Side-chain changes in a nanobody against a DUF4387 protein

The target is a DUF4387 domain-containing protein from Pseudomonadota: MTKLADITHKIRSKNAGPFWITIDIFCADEAEFERALIAADSGRVAHALGISISDLKRYNLPDIRVVKFSFPRPTIQGTRFDRDMHGASFANLIAELEVTP

The starting nanobody, numbered sequentially rather than by an antibody scheme: QVQLVESGGGLVQPGGSLRLSCAASGFTISKYHMTWVRQAPGKGPEWIAVITISGKTQRTDSTKGRFTISRDNAKNTLYLQMTSLKPEDTALYYCAKVDLLEDFGLSYYRGPGTQVTVSS

In silico complex, binder last:
Amino acid sequence: MTKLADITHKIRSKNAGPFWITIDIFCADEAEFERALIAADSGRVAHALGISISDLKRYNLPDIRVVKFSFPRPTIQGTRFDRDMHGASFANLIAELEVTP
Amino acid sequence: QVQLVESGGGLVQPGGSLRLSCAASGFTISKYHMTWVRQAPGKGPEWIAVITISGKTQRTDSTKGRFTISRDNAKNTLYLQMTSLKPEDTALYYCAKVDLLEDFGLSYYRGPGTQVTVSS
């Protein structure tokens, strides 16, 4: 199965202040970027993160070939989504999204 | 144009309560994440609380649950309910429309703020 991580260069997540997470999907060339624009569907990303799609912001940054997401930290009880979780772990949740042909 | 106007600040004794209001015009607050931020003299800005577009709220641990963010979408107004106020809560409080346009940066539209002073 092809996953989002397999068609992109790098996926990084990090904390943005105390309430926010950002995820950057880095693409090595224009072909990867065009695939990432389609594959990183906001609805599927929101579902994978366990958040409302209305809370997820997507930014397409063609000059540097990045698809960026910003969202509030999930407040799911006792999971890797809580406030104490290292911000980098959110990238893993979307890296495993299956890409449809 | 986009405008935010805070009110409800003032001088209050320790242990007191205040409700801050933030009247918004030029945009619909339910379409954006909204936040309260405070800045004490000589300190950097501190994020206090956020209400998301979907209506979920989070708040900083530093206030130990004493402050609650809410909104009234019909009045296009954001609120901060403050209880058990302490001298260390003395600061300029302002609301902001959150847009996350830059890494870690609030954008920006904020009001001029309302001063809260907690003193005997």
């Amino acid at each position: 199965m092809t996953k989002l991580a397999d068609i992109t260069h790098k996926i990084r997540s990090k904390n943005a202040g105390p309430f926010w997470i950002t995820i950057d999907i880095f693409c090595a060339d224009e072909a990867e970027f065009e695939r990432a624009l389609i594959a990183a569907d906001s609805g599927r990303v929101a579902h994978a993160l366990g958040i409302s799609i209305s809370d997820l912001k997507r930014y397409n940054l063609p000059d540097i070939r990045v698809v960026k997401f910003s969202f509030p930290r999930p407040t799911i009880q006792g999971t890797r989504f809580d406030r104490d979780m290292h911000g980098a772990s959110f990238a893993n949740l979307i890296a495993e999204l299956e890409v449809t042909p | 144009q986009v405008q935010l106007v805070e009110s409800g600040g003032g001088l209050v004794q320790p242990g007191g309560s205040l409700r801050l209001s933030c009247a918004a015009s030029g945009f619909t607050i339910s379409k954006y994440h909204m936040t309260w931020v405070r800045q004490a003299p000589g300190k950097g800005p501190e994020w206090i609380a956020v209400i998301t577009i979907s209506g979920k709220t989070q708040r900083t641990d530093s206030t130990k649950g004493r402050f609650t963010i809410s909104r009234d979408n019909a009045k296009n107004t954001l609120y901060l309910q403050m209880t058990s106020l302490k001298p260390e809560d003395t600061a300029l409080y302002y609301c902001a429309k959150v847009d996350l346009l830059e890494d870690f940066g609030l954008s920006y539209y904020r009001g001029p703020g309302t001063q809260v002073t907690v003193s005997s």

All structures and outcomes here are computed predictions, with no experimental confirmation.

1. The first mutant puts arginine in place of the binder's His33 (CDR1) and tryptophan in place of Phe104 (CDR3). The predicted effect on binding is negative relative to the parent, meaning the best design so far, here the starting nanobody. Neither molecule is placed reliably on the target, so contacts cannot explain the loss.

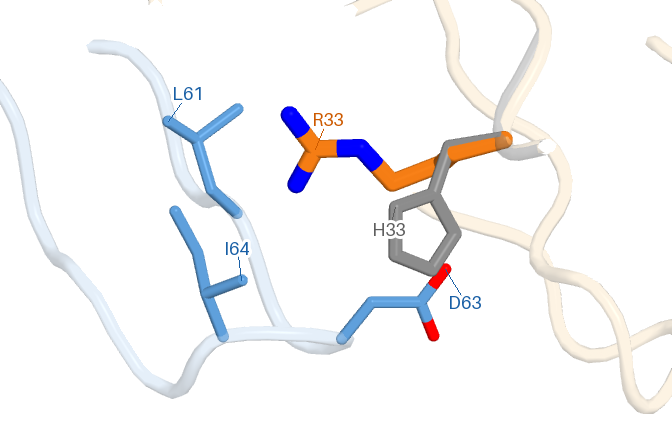
Arginine in place of His33 near target Leu61, Asp63 and Ile64, with the parent overlaid on the new pose, the old side chain gray, the new one orange and target residues blue. In every panel, a dashed line is a polar contact in that particular model; the text counts only contacts that most of the models share.

2. With histidine in place of Ile53 (CDR2) and isoleucine in place of Leu100 (CDR3), predicted binding is down against the parent. One change adds polarity and the other moves a branch closer to the backbone, but there is no dependable pose in which to judge either.

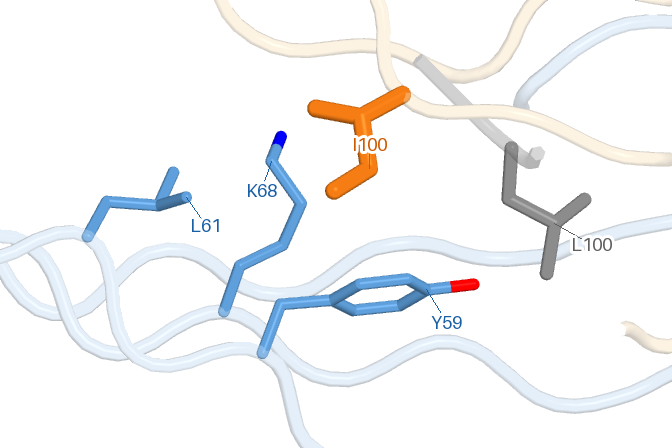
Isoleucine in place of Leu100 near target Tyr59, Leu61 and Lys68, with the parent overlaid on the new pose.

3. As a result of tyrosines in place of Gln58 (CDR2) and Leu101 (CDR3), modelled affinity decreases. Both loops gain an aromatic ring, yet the binder's position remains uncertain.

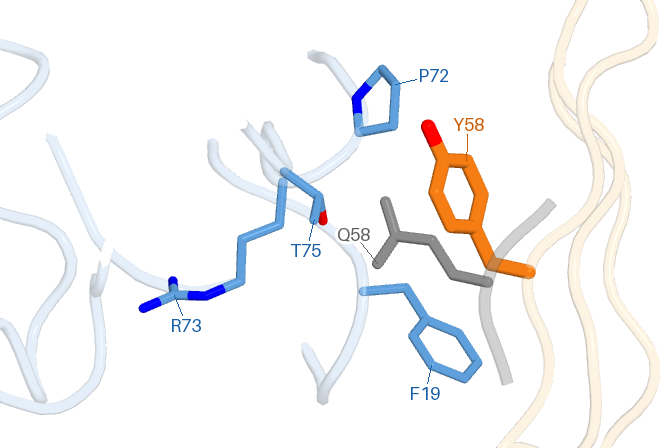
Tyrosine in place of Gln58, with target Phe19, Pro72, Arg73 and Thr75.

4. The effect of phenylalanine in place of His33 and isoleucine in place of Leu100 on predicted binding is about neutral. A defined pose does appear: Phe33 lies against target Trp20, Asp55 and Pro72, and Ile100 meets target Trp20 and Ser70. Ile100 gives no such pose in mutant 2, so I suspect the nonpolar ring at 33, a natural partner for tryptophan and proline, helps seat the binder. The starting design remains the parent.

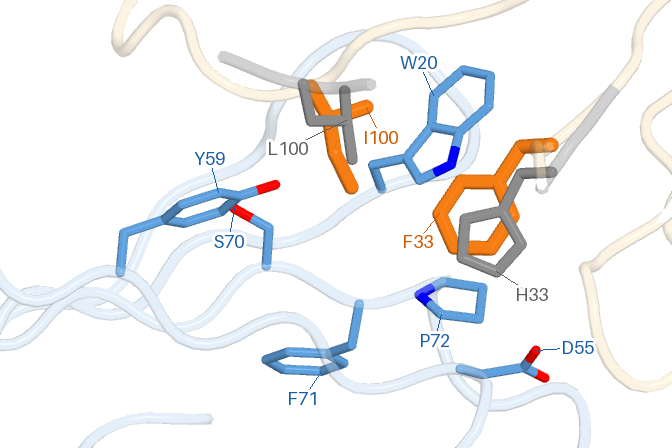
Phenylalanine in place of His33 and isoleucine in place of Leu100, with target Trp20, Asp55, Ser70 and Pro72.

5. Arginine in place of His33 and tyrosine in place of Val98 (CDR3) take computed binding down from the parent. Like the earlier Arg33 mutant, this one has no settled orientation. A long, charged side chain may suit that position poorly, although each time a second change could be responsible.

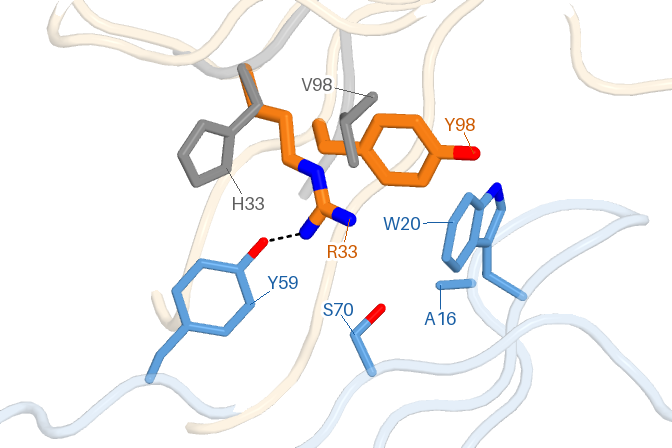
Arginine in place of His33 and tyrosine in place of Val98 near target Ala16, Trp20, Tyr59 and Ser70, with the parent superimposed.

6. With alanine in place of Val98 and threonine in place of Asp103, expected affinity decreases. CDR3 gives up some nonpolar bulk and a negative charge, and the complex is too uncertain to say which matters.

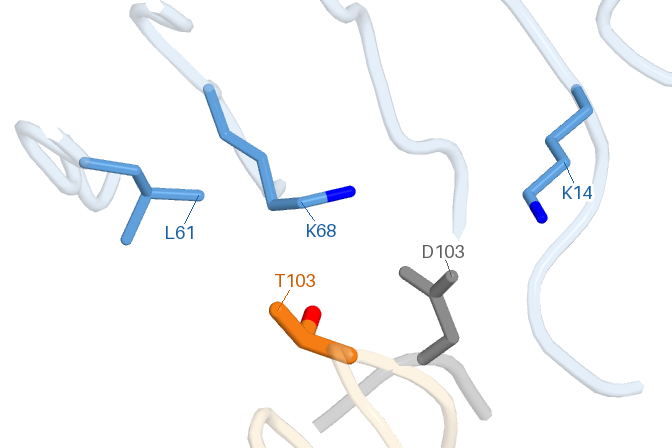
Threonine in place of Asp103, with target Lys14, Leu61 and Lys68.

7. The modelled effect of glycine in place of Val98 and tryptophan in place of Phe104 on binding is negative. Glycine could loosen the base of CDR3, but without a trustworthy pose that is only conjecture.

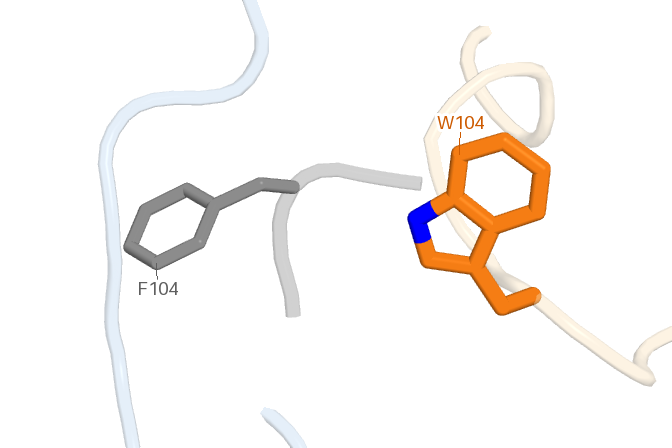
Tryptophan in place of Phe104, with the parent superimposed and no target residue near enough to draw.

8. With tyrosines in place of Ser54 (CDR2) and Phe104, predicted binding falls below the parent's. Position 54 keeps a hydroxyl on a much larger side chain and position 104 gains one, but no reliable contacts emerge to account for the drop.

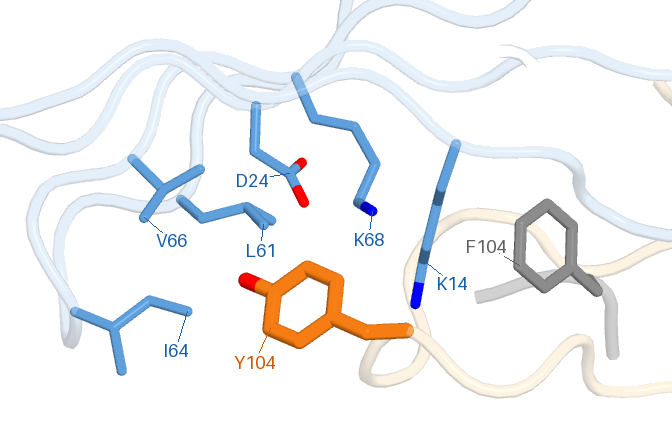
Tyrosine in place of Phe104 near target Lys14, Asp24, Leu61, Ile64, Val66 and Lys68, with the parent superimposed.

9. As a result of methionine in place of Asp99 and serine in place of Phe104, both in CDR3, computed affinity decreases. The placement is again unresolved. Larger, similar-sized and smaller replacements for Phe104 have all accompanied losses, though always alongside another change.

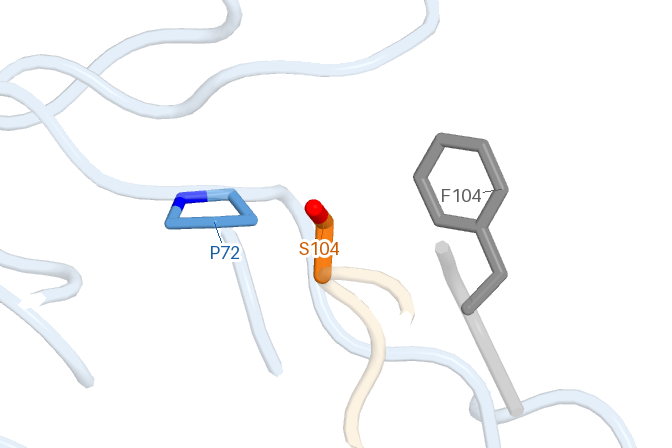
Serine in place of Phe104 near target Pro72, with the parent superimposed.

10. Phenylalanines in place of Val50 (CDR2) and Leu100 have a negative effect on predicted binding. Two aliphatic side chains become larger rings without yielding a convincing pose, so extra hydrophobic surface alone seems insufficient.

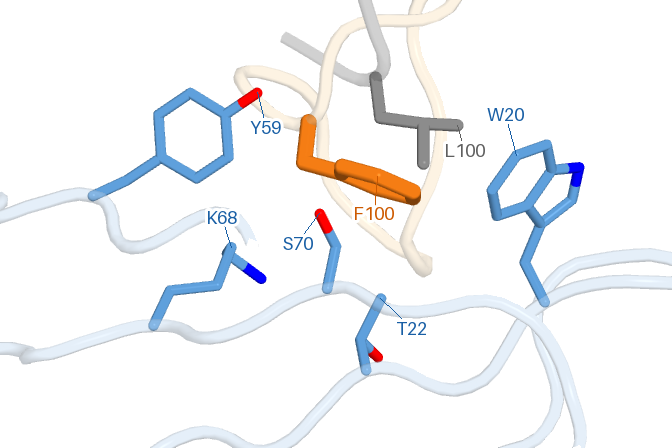
Phenylalanine in place of Leu100, with target Trp20, Thr22, Tyr59, Lys68 and Ser70.

11. Lysine in place of Arg59 (CDR2) and aspartate in place of Leu101 bring modelled binding down against the parent. The first keeps a positive charge, while the second trades a nonpolar group for an acid that is costly to bury. With the pose undetermined, I cannot assign the loss to either.

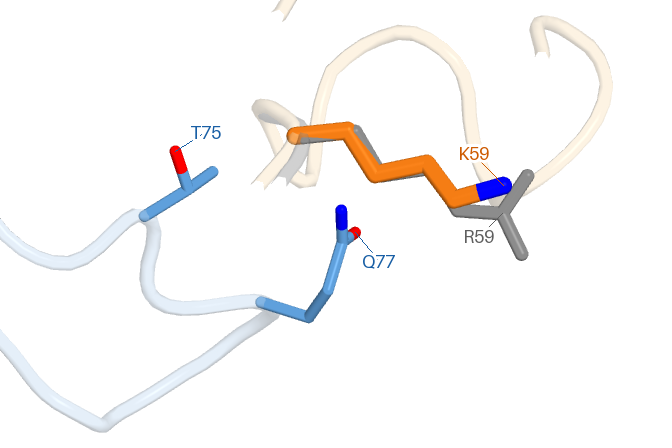
Lysine in place of Arg59 near target Thr75 and Gln77, with the parent superimposed.

12. With methionine in place of His33 and lysine in place of Thr52 (CDR2), expected affinity decreases. No clear binding mode appears. Flexible methionine may be a poor substitute for a flat ring at 33, or the long, charged lysine may be the trouble.

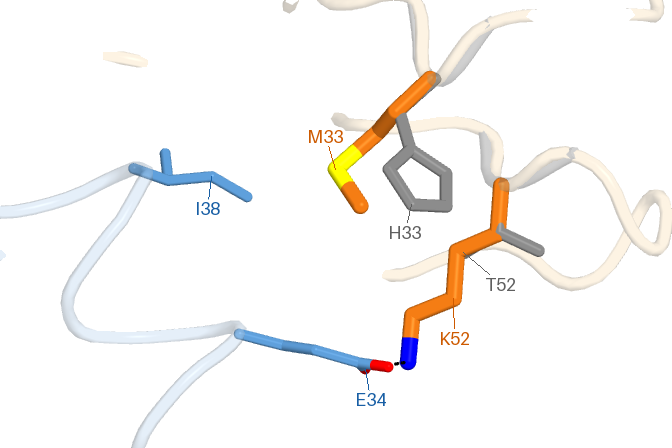
Methionine in place of His33 and lysine in place of Thr52 near target Glu34 and Ile38, with the parent superimposed.

13. The effect of phenylalanines in place of His33 and Leu100 on predicted binding is positive. Where the parent has no defined pose, Phe33 now rests on target Trp20, Asp55 and Pro72. Phe100 lies against target Trp20, Lys57, Tyr59 and Ser70, and a backbone hydrogen bond links it to that tyrosine. Mutant 4 differs only in having isoleucine at 100, so the advantage over it belongs to Phe100, probably because a broad ring covers more of the target's strands. Since Phe100 is also present in the weaker mutant 10, its benefit appears to depend on its neighbours. This mutant becomes the parent, carrying both changes forward.

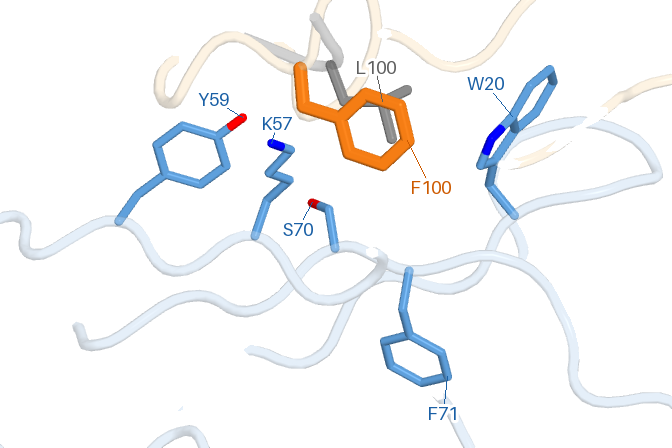
Phenylalanine in place of Leu100, with target Trp20, Lys57, Tyr59, Ser70 and Phe71.

14. With phenylalanine in place of Val50 and tyrosine in place of Ile53, predicted binding is far down against the parent. In the parent, Val50 fits against target Phe19 and Trp20, while Ile53 touches target Ser54 and has a backbone hydrogen bond to target Asp55. The mutant can no longer be placed with confidence. Phe50 also features in mutant 10, which suggests that a ring crowds a space suited to valine, though Tyr53 may contribute.

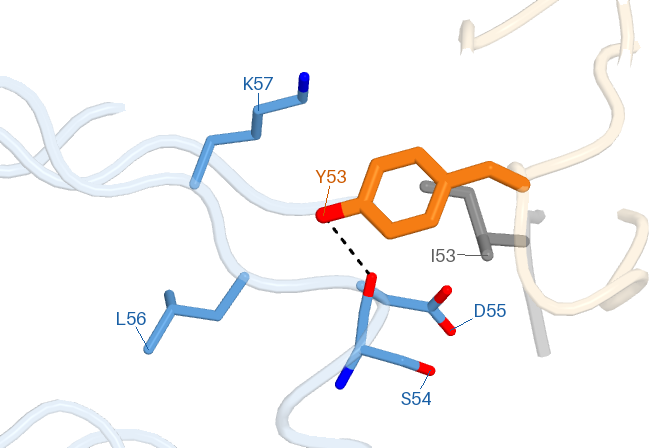
Tyrosine in place of Ile53, with target Ser54, Asp55, Leu56 and Lys57.

15. As a result of tyrosine in place of Phe100 and proline in place of Leu101, modelled affinity decreases. The parent's Phe100 sits among target Trp20, Lys57, Tyr59 and Ser70, whereas Leu101 only grazes that tyrosine. In the mutant the pose becomes uncertain. The added hydroxyl may be hard to accommodate, or proline may distort the loop beside the backbone hydrogen bond to target Tyr59. Neither change is kept.

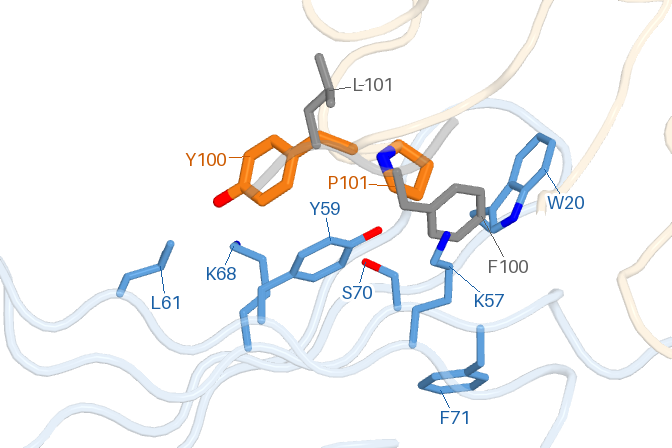
Tyrosine in place of Phe100 and proline in place of Leu101, with target Trp20, Lys57, Tyr59, Leu61 and Ser70.

16. Proline in place of Glu102 and tyrosine in place of Asp103 have a positive effect on computed binding. Neither acidic CDR3 residue makes a persistent contact in the parent. Now Pro102 leans on target Tyr59 and Tyr103 on target Leu61, and the binder's Phe33 also reaches target Lys57. Proline pairs well with aromatic rings and may stiffen the loop, while tyrosine offers leucine a nonpolar face that aspartate lacks. Their contributions cannot be separated, and both pass into the new parent.

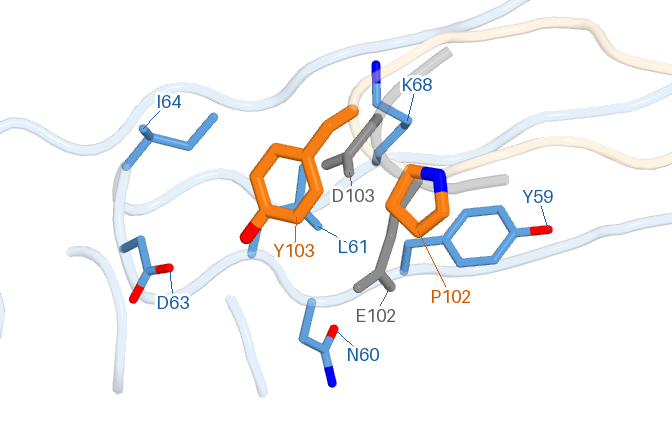
Proline in place of Glu102 and tyrosine in place of Asp103, with target Tyr59, Asn60, Leu61 and Asp63.

17. With leucine in place of Gln58 and isoleucine in place of Leu106 (CDR3), predicted binding is up against the parent. Leu58 keeps glutamine's contact with target Phe19 but gives up its hydrogen bond to the backbone of target Arg73. Ile106 stays on target Trp20 and adds target Ala16. Elsewhere, the binder's Tyr108 gains a hydrogen bond to Trp20, its framework Trp47 loses contact with that residue, and its Phe100 picks up the contact with target Lys57 also seen in mutant 13. A better nonpolar fit plausibly helps offset the lost hydrogen bond, though neither change is tested alone. Both are kept.

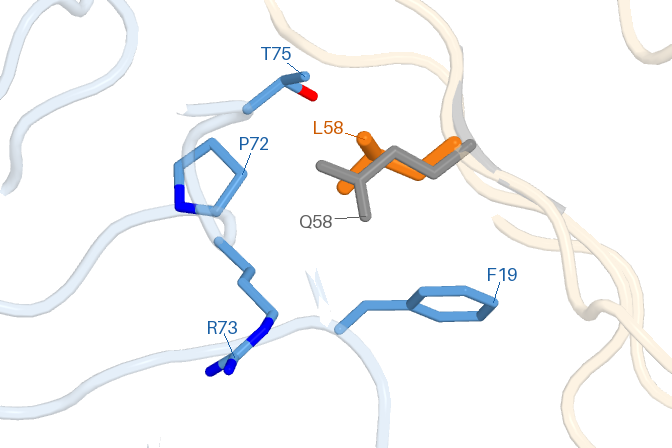
Leucine in place of Gln58, with target Phe19, Pro72, Arg73 and Thr75.

The best design overall is mutant 17: QVQLVESGGGLVQPGGSLRLSCAASGFTISKYFMTWVRQAPGKGPEWIAVITISGKTLRTDSTKGRFTISRDNAKNTLYLQMTSLKPEDTALYYCAKVDFLPYFGISYYRGPGTQVTVSS

It carries Phe33, Leu58, Phe100, Pro102, Tyr103 and Ile106 as changes from the start. It is predicted to bind far better than the starting nanobody, with moderate confidence in the modelled interface.

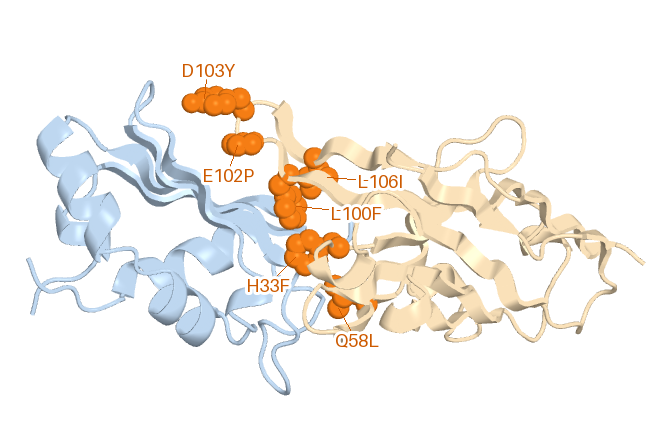
The final complex, with the target pale blue, the binder pale orange and side chains that differ from the start as orange spheres.

What the predictions favor against this target is a largely nonpolar surround for its Trp20. Phenylalanines at binder positions 33 and 100 have the best support, both touching that tryptophan and extending onto neighbouring strand residues. The binder's aliphatic Val50, Val98 and Ile106 fill in around it, and Tyr108 supplies a hydrogen bond. Next door, target Phe19 is covered by the binder's Trp47, Val50 and Leu58.

Along target Tyr59 and Leu61, the predictions prefer proline and tyrosine at binder positions 102 and 103 to two acids, and in the final model Tyr103 also hydrogen-bonds to target Asp63. Target Asp55 takes hydrogen bonds from the binder's small hydroxyl side chains, Thr52 and Ser54, along with backbone hydrogen bonds at positions 53 and 54. The binder's framework Asp61 forms a salt bridge with target Arg83.

The predictions argue against a bulky ring at binder position 50, especially together with one at 53, and against tyrosine at 100 combined with proline at 101. More tentatively, they disfavor arginine at 33 and replacing Val98 or Phe104, although no final contact explains the preference for Phe104. All these cautions rest on paired changes, so they apply most firmly to the combinations tried.